Side-chain variation in a minibinder against a FadR family transcriptional regulator

The target was a FadR family transcriptional regulator from the Terrabacteria group, or possibly one domain of it.

Target sequence: MTLQKPVRSSLVKQIAEQLVQRIESGAWKVGERIPPEPELVEQLGISRNTLREAVQALIHTGMLEARQGDGTYVRSSSEFGAAMQRRLRRSTLLEILEVRYGLEREIARLAAMRRTDADLLQIRQKLDASLSLRHDPQAYITADVAFHIAVAHATHNSVMIDLYEQMTESLRLSVSGTLDFHDLLDQQAITHTALVQAIAEQSPDAAEEAASNLIQASKTALTELIEKGGMDA

Starting binder sequence: QRSGDLSPADQEDFDEILRSLRRMMRKAIAEAEASGDNAAAKVREIERTERFIVELLAKLFKNDDVLDFLDQ

Predicted complex (target, then binder):
């Protein structure tokens, strides 16, 4: 016996695509609550059940998150990012650093080629903030992630920026996982400063090398911690 | 590299990642073509970015079969 294609799946898909478009356009930002069901039903001119099916599909993909008794929130800015985030959550810190190694080298190269003076100002401000917060691990992690995002914005490549921003949770985990090694913070100050100088000089090869050194320092620190029995790989 | 080495959860995420990447790239290309201004250069940039991401995914999943994605 063969199951029939449901006619309703076309409408549900159309509504889900509209919701995805609002998320991907930035009309609904990550962390923001989407409008309540009655408002969306009125705006879209659809049945409540059709809206619920579309919302459930996006919760399933990780684009949206239901918070019991509070509403539905945007969790990821794209379906690609949602799927990548799920995969990276199952990754080891070493695997996350390997992904960062490939991605951040290209981001650094493009940023050096394409940055504006305004981009450089933002990058320097985020670096200064991170360096001033090294005594506060949580604040440092937040500042370091903001620094890397500022570098990604200097690429002026919307797909690369979107990919990198969707990896924010994995970035936080990667930074958090390597901060237990005391010598790393001094080394990070050196490698981050070298990266900013290479971007400032608009030297793509030097920026790529600086990004490589930054990630490799983190991998070395993590490997040493694992070898001392500090954590599992 | 053999695709049969992926766990069931990794295989599900792999398939969804590739499908959603294709949709995202097709949308980006369509928007670049509709813009009219420097459309060909924008499309080439999007295609280079797609190739870079697919090569990154091949390393993450340790699976060179993902490179077949670029031939479609």
């Amino acid at each position: 016996m063969t199951l029939q294609k449901p006619v309703r799946s076309s409408l549900v898909k159309q509504i889900a695509e509209q919701l995805v478009q609002r998320i991907e356009s930035g009309a609904w930002k990550v962390g923001e609550r989407i409008p309540p069901e009655p408002e969306l039903v009125e705006q879209l001119g659809i049945s409540r059940n059709t809206l619920r099916e579309a919302v459930q599909a996006l919760i399933h993909t990780g684009m949206l998150e239901a918070r019991q008794g509070d509403g539905t929130y945007v969790r990821s800015s794209s379906e690609f990012g949602a799927a990548m985030q799920r995969r990276l959550r199952r990754s080891t810190l070493l695997e996350i650093l390997e992904v960062r190694y490939g991605l951040e080298r290209e981001i650094a190269r493009l940023a050096a080629m394409r940055r504006t003076d305004a981009d450089l100002l933002q990058i320097r401000q985020k670096l200064d903030a991170s360096l001033s917060l090294r005594h506060d691990p949580q604040a440092y992690i937040t500042a370091d992630v903001a620094f890397h995002i500022a570098v990604a914005h200097a690429t002026h490549n919307s797909v690369m920026i979107d990919l990198y921003e969707q990896m924010t949770e994995s970035l936080r985990l990667s930074v958090s996982g390597t901060l237990d090694f005391h010598d790393l913070l001094d080394q990070q100050a050196i490698t981050h400063t070298a990266l900013v100088q290479a971007i400032a000089e608009q030297s793509p090869d030097a920026a790529e090398e600086a990004a490589s050194n930054l990630i490799q320092a983190s991998k070395t620190a993590l490997t040493e911690l694992i070898e001392k029995g500090g954590m599992d790989a | 590299q053999r695709s049969g080495d992926l766990s069931p959860a990794d295989q599900e995420d792999f398939d969804e990642i590739l499908r959603s990447l294709r949709r995202m790239m097709r949308k980006a290309i369509a928007e670049a073509e509709a813009s009219g201004d420097n459309a060909a250069a924008k499309v080439r940039e999007i295609e280079r970015t797609e190739r870079f991401i697919v090569e990154l995914l091949a390393k993450l999943f340790k699976n060179d079969d993902v490179l077949d994605f670029l031939d479609q």

All structures and outcomes described here were computed by a predictive model rather than measured, and real binding may differ.

Step 1. Introducing Ser20Lys into the starting design, the initial reference, was predicted to leave binding about the same. Like the serine, this lysine in the binder's first helix lay against target Glu79 and Phe80. It added a salt bridge to Glu79 without evident benefit and was not retained.

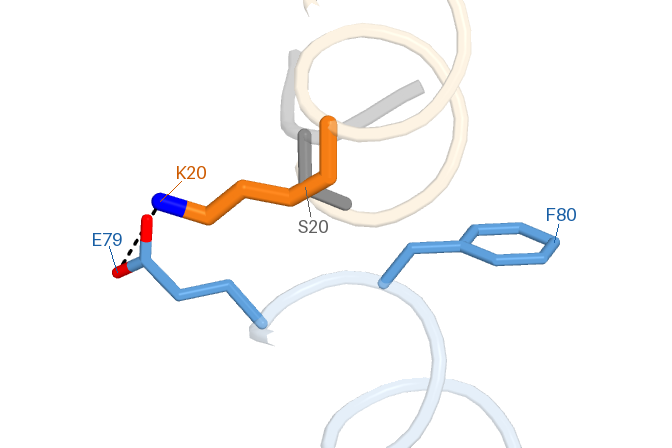
Ser20Lys beside target Glu79 and Phe80, with the old side chain in gray, the new one in orange and target residues in blue. Here and below, any dashes link polar atoms that lie close in one sampled model; some don't hold up in repeat predictions, and the text doesn't count them.

Step 2. The binder was altered by Phe52Tyr, and its modelled grip loosened. From the second helix, the phenylalanine had rested on target Gly102, Leu103, Glu106 and Met160. Tyrosine kept only Glu106, although binder Leu56 now reached target Leu103. The added hydroxyl probably suited this largely nonpolar site poorly.

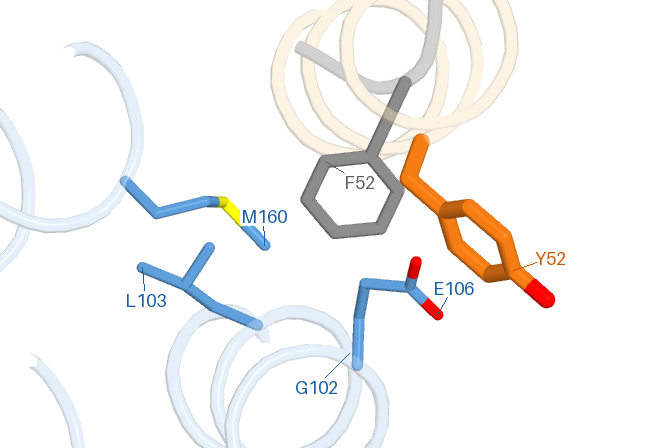
Phe52Tyr with target Gly102, Leu103, Glu106 and Met160.

Step 3. For Ile17Met/Lys59Ile, the computed verdict was an improved binder, which became the reference. Met17, in the first helix, met target Phe80, Ala83 and Met84 as isoleucine had, while position 59 in the second helix made no lasting contact in either form. Binder Ser20 gained a hydrogen bond to the target Phe80 backbone, and binder Glu16 and Arg23 reached target Glu79 and Glu24 respectively, but binder Leu57 left target Met84. The flexible methionine may have let the helix settle better, though neither mutation was tested alone.

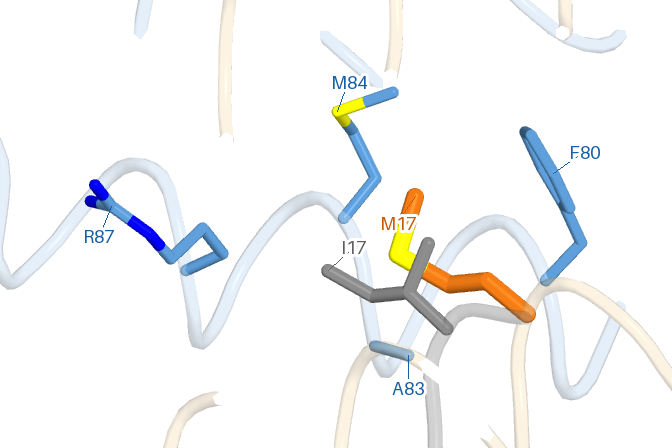
Ile17Met with target Phe80, Ala83, Met84 and Arg87.

Step 4. The prediction was that Asp13Arg greatly weakened binding. The aspartate, in the first helix, had formed salt bridges with target Arg86 and Arg90, whereas the variant could not be placed reliably. Repulsion between the new positive charge and those arginines was a likely cause.

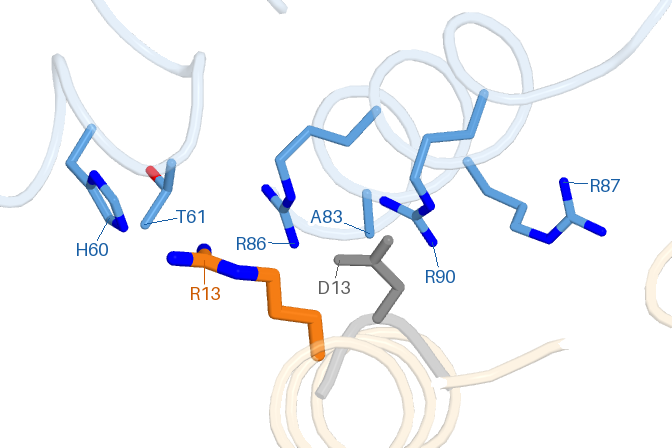
Asp13Arg, laid onto the earlier design's pose, with target residues including Arg86, Arg87 and Arg90.

Step 5. When Asp13Leu/Thr49His was introduced, predicted binding weakened. Leu13 touched target Ala83 and Arg87 but gave up the aspartate's salt bridges, and binder Asp10 lost its bridge to Arg87. In the second helix, His49 kept the threonine's contacts with target Asn157 and Met160, exchanged Val159 for Leu110 and added a hydrogen bond to Glu106. The lost charge pairs may have outweighed any gain there.

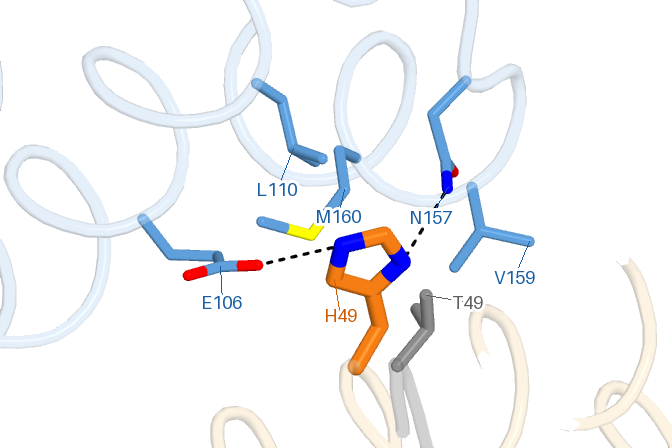
Thr49His with target Glu106, Leu110, Asn157, Val159 and Met160.

Step 6. With Glu45Phe/Phe52Lys present, the binder's hold was expected to loosen. Position 45, in the second helix, traded a salt bridge with target Arg114 for packing against Leu110, Arg114 and Asn157. Lys52, like the earlier tyrosine, touched only target Glu106. This again suggested a need for phenylalanine at 52, although either mutation could have contributed.

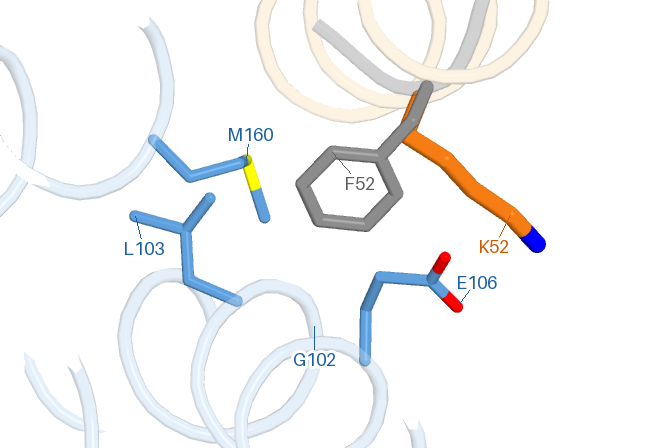
Phe52Lys with target Gly102, Leu103, Glu106 and Met160.

Step 7. Introducing Ser20Gln/Leu60Ser sharply lowered predicted binding. Gln20 stayed against target Glu79 and Phe80 but lacked the serine's hydrogen bond. Leu60, late in the second helix, had contacted target Met84, Arg87 and Val99, and its backbone had hydrogen-bonded to Arg87; serine reached only Val99. Binder Asp10 also lost its bridge to Arg87. Reduced nonpolar packing plausibly accounted for part of the decline.

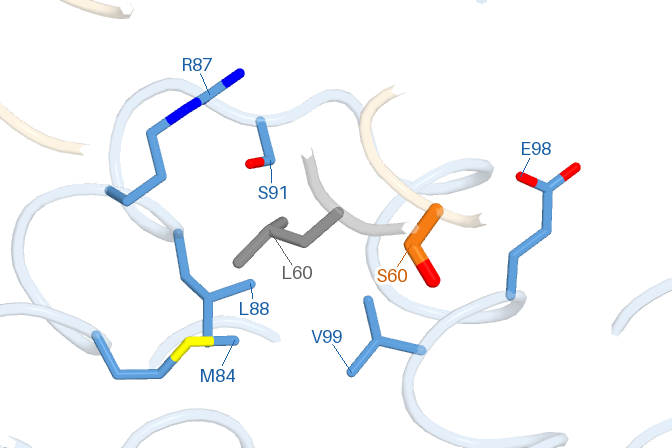
Leu60Ser with target residues including Met84, Arg87, Leu88 and Val99.

Step 8. The binder was altered by Leu57His, and its computed grip became far looser. The leucine, in the second helix, had leaned on target Phe80, and no dependable arrangement emerged with histidine. A polar ring was probably ill suited to these hydrophobic surroundings.

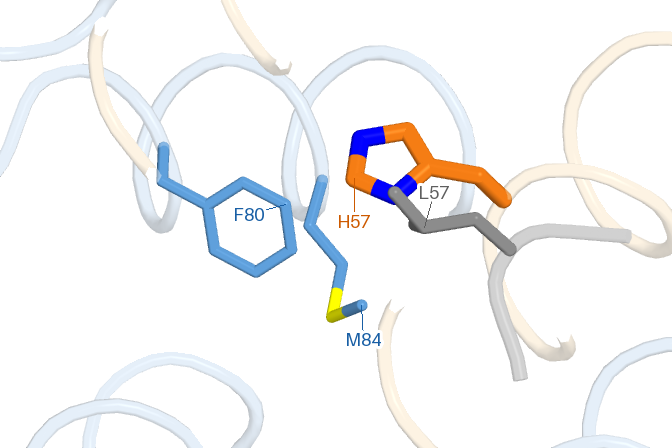
Leu57His with target Phe80 and Met84.

Step 9. The Glu16Thr variant was predicted to be an improved binder and became the reference. In the first helix, the glutamate had touched target Glu79 and Ala83, bringing two negative charges close together. Threonine preserved both contacts without the charge, so the gain probably reflected relief of repulsion.

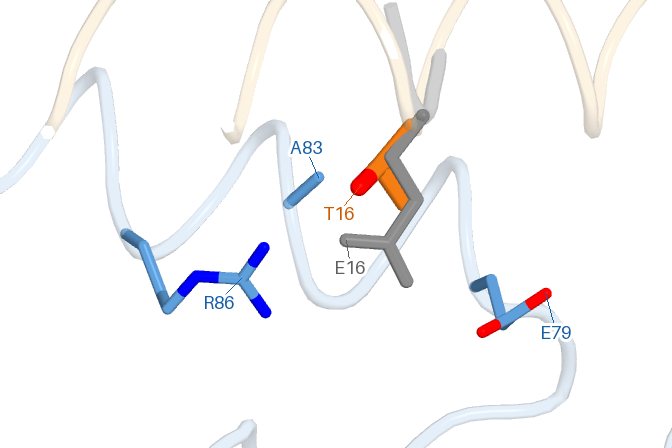
Glu16Thr with target Glu79, Ala83 and Arg86.

Step 10. The expectation from modelling was that Ala9Glu/Lys27Ala left binding essentially unchanged. Both sites lay in the first helix. Glu9 formed a salt bridge with target Arg90, which alanine had only grazed, while Ala27 gave up faint contacts with target Glu24 and Ser25. The effects were either small or offsetting, and neither mutation was kept.

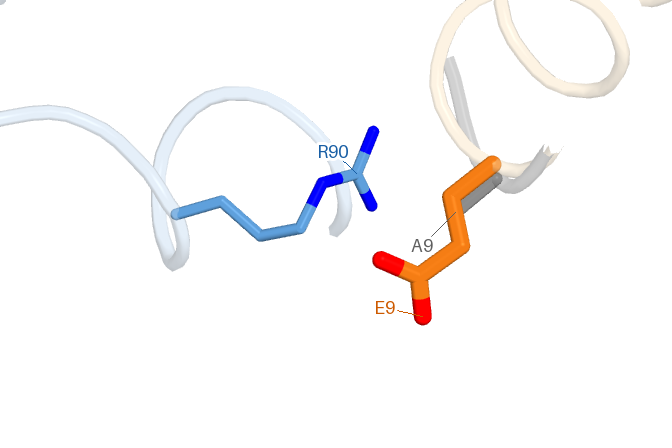
Ala9Glu with target Arg90.

Step 11. When Met17Tyr/Leu60Gln was introduced, computed binding weakened severely. Met17 had nestled against target Phe80, Ala83 and Met84, and Leu60 against Met84, Arg87 and Val99, but the variant's position on the target was uncertain. Bulk at 17, polarity at 60 or both may have disrupted this packing.

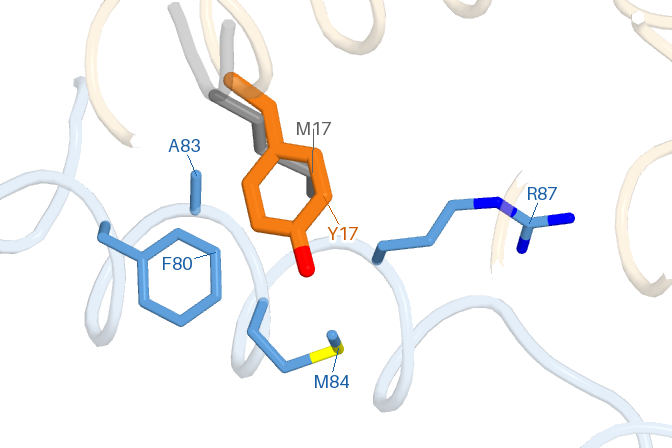
Met17Tyr with target Phe80, Ala83, Met84 and Arg87.

Step 12. With Ala28Met present, the predicted hold stayed much as it was. The alanine, in the first helix, had made no persistent contact, whereas the longer methionine reached target Val159. Binder Arg48 also paired with target Glu106. These additions brought no clear advantage, and the reference was unchanged.

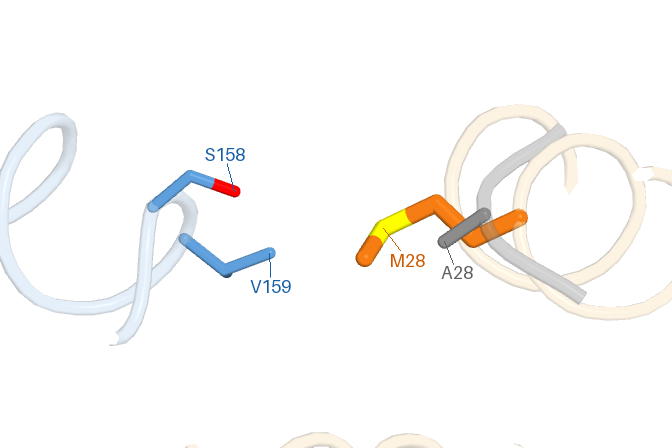
Ala28Met with target Ser158 and Val159.

Step 13. Introducing Phe14Leu raised predicted binding, and the variant became the reference. Neither side chain at this first-helix position engaged the target consistently, so the contacts did not explain the gain.

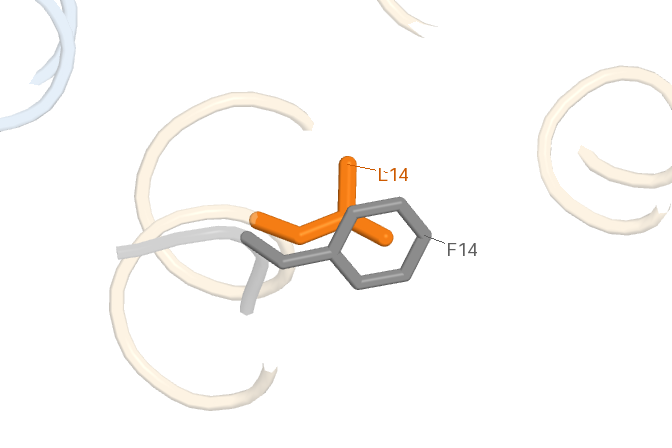
Phe14Leu, with no target residue near enough to be drawn.

Step 14. The binder was altered by Asp10Glu, which loosened its modelled grip. Early in the first helix, the aspartate had formed salt bridges with target Arg87 and Arg90. Glutamate merely brushed Arg90, and binder Asp13 lost its packing against target Arg86. Since the charge was conserved, the extra methylene probably misplaced the carboxylate.

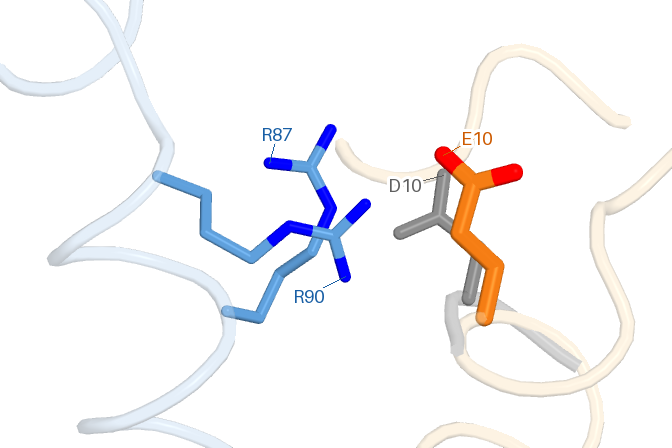
Asp10Glu with target Arg87 and Arg90.

Step 15. For Leu57Trp, the computed verdict was a greatly impaired binder. Tryptophan kept the contact with target Phe80 and added Met84 and Leu163, while binder Arg19 paired with target Glu79. However, binder Leu21 came away from Phe80, and binder Ser20 lost its Glu79 contact and its hydrogen bond to Phe80. The large ring appeared to gain its contacts by displacing the first helix.

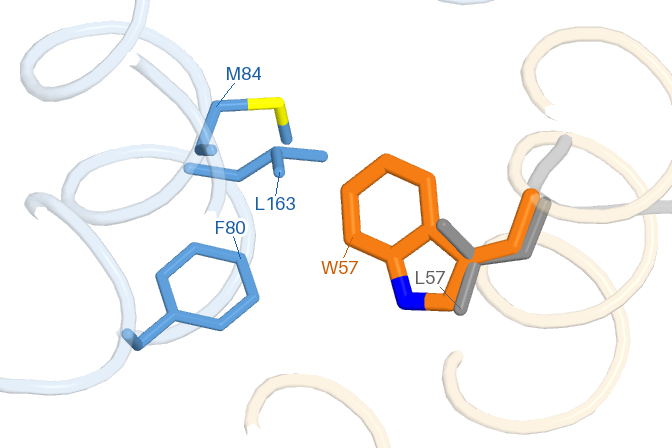
Leu57Trp with target Phe80, Met84 and Leu163.

Step 16. The prediction was that Lys27Ala/Asp37Val made little difference to binding. Lys27 had only skimmed target Glu24 and Ser25, so alanine removed little, and loop position 37 had no stable target contact before or after. The pair was not carried forward.

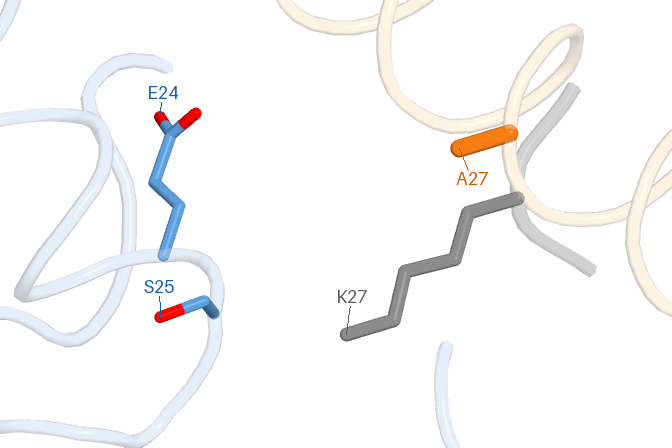
Lys27Ala with target Glu24 and Ser25.

Step 17. When Arg19Tyr/Leu57Arg was introduced, predicted binding fell steeply. Position 19, in the first helix, made no sustained contact in either form, while Arg57 lost the leucine's contact with target Phe80. A charge in this nonpolar site was the likelier cause, in keeping with the other replacements of Leu57, though it was not tested separately.

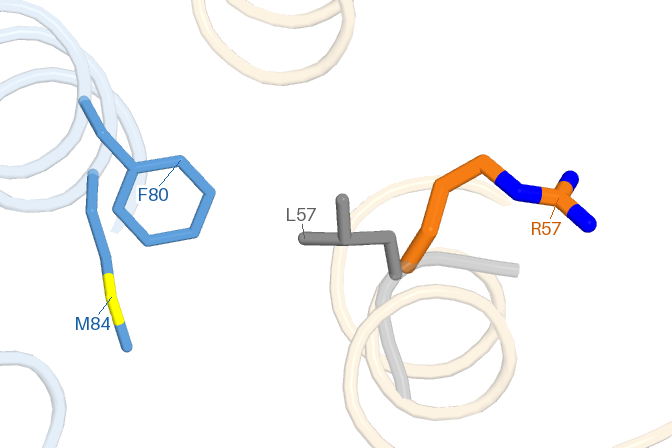
Leu57Arg with target Phe80 and Met84.

Step 18. With Asp13Met/Leu60Phe present, the hold was expected to slacken. Met13 lay against target Arg87 in place of the salt bridges to Arg86 and Arg90. Phe60 still touched target Arg87, Leu88 and Val99, but lost Met84 and the backbone hydrogen bond to Arg87. Binder Asp10 and Lys62 also lost their bridges to target Arg87 and Glu95 respectively. Either mutation could have been responsible.

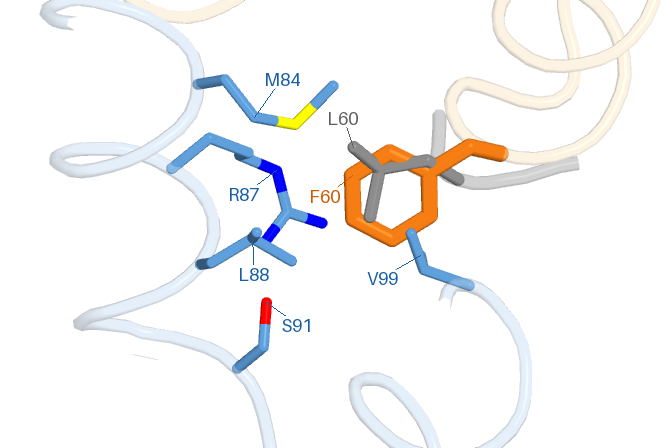
Leu60Phe with target Met84, Arg87, Leu88, Ser91 and Val99.

The best design overall was the reference set at step 13. It carried Phe14Leu/Glu16Thr/Ile17Met/Lys59Ile, had a confidently modelled interface and ranked far above the start in the predictions.

Final binder sequence: QRSGDLSPADQEDLDTMLRSLRRMMRKAIAEAEASGDNAAAKVREIERTERFIVELLAILFKNDDVLDFLDQ

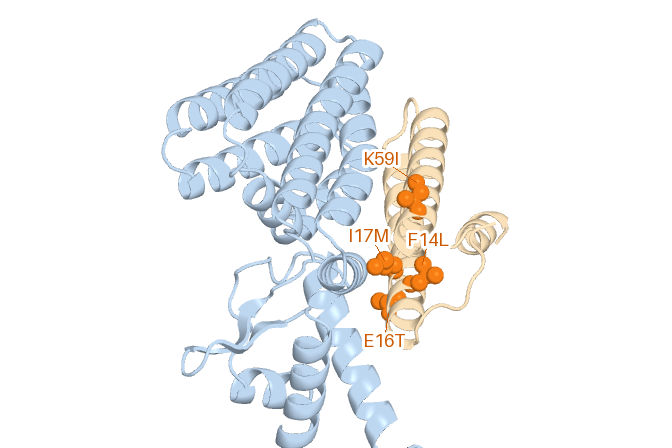
The final complex, with the target in pale blue, the binder in pale orange and side chains that differ from the start as orange spheres.

Against this target, the predictions favored a closely fitted hydrophobic face spanning two helices. Binder Met17, Leu21, Met24, Ile53 and Leu57 gathered around target Phe80. Binder Phe52 covered target Gly102, Leu103 and Met160, and binder Leu60 met target Met84, Leu88 and Val99. Around this face, the preferred binder residues were aspartates at 10 and 13, opposite target Arg86, Arg87 and Arg90, and a neutral threonine at 16, beside target Glu79. Binder Ser20 and Thr49 supplied hydrogen bonds, and leucine was favored at 14 without direct contact.

The predictions argued against a longer acid at binder position 10, a positive charge at 13, glutamate at 16, added polarity at 52, and polar or bulky replacements at 57. Neutral residues at 13 and replacements of Leu60 also fared poorly, though they were tested only alongside other mutations. Variants with extra contacts from positions 9, 20 or 28 offered no clear predicted gain.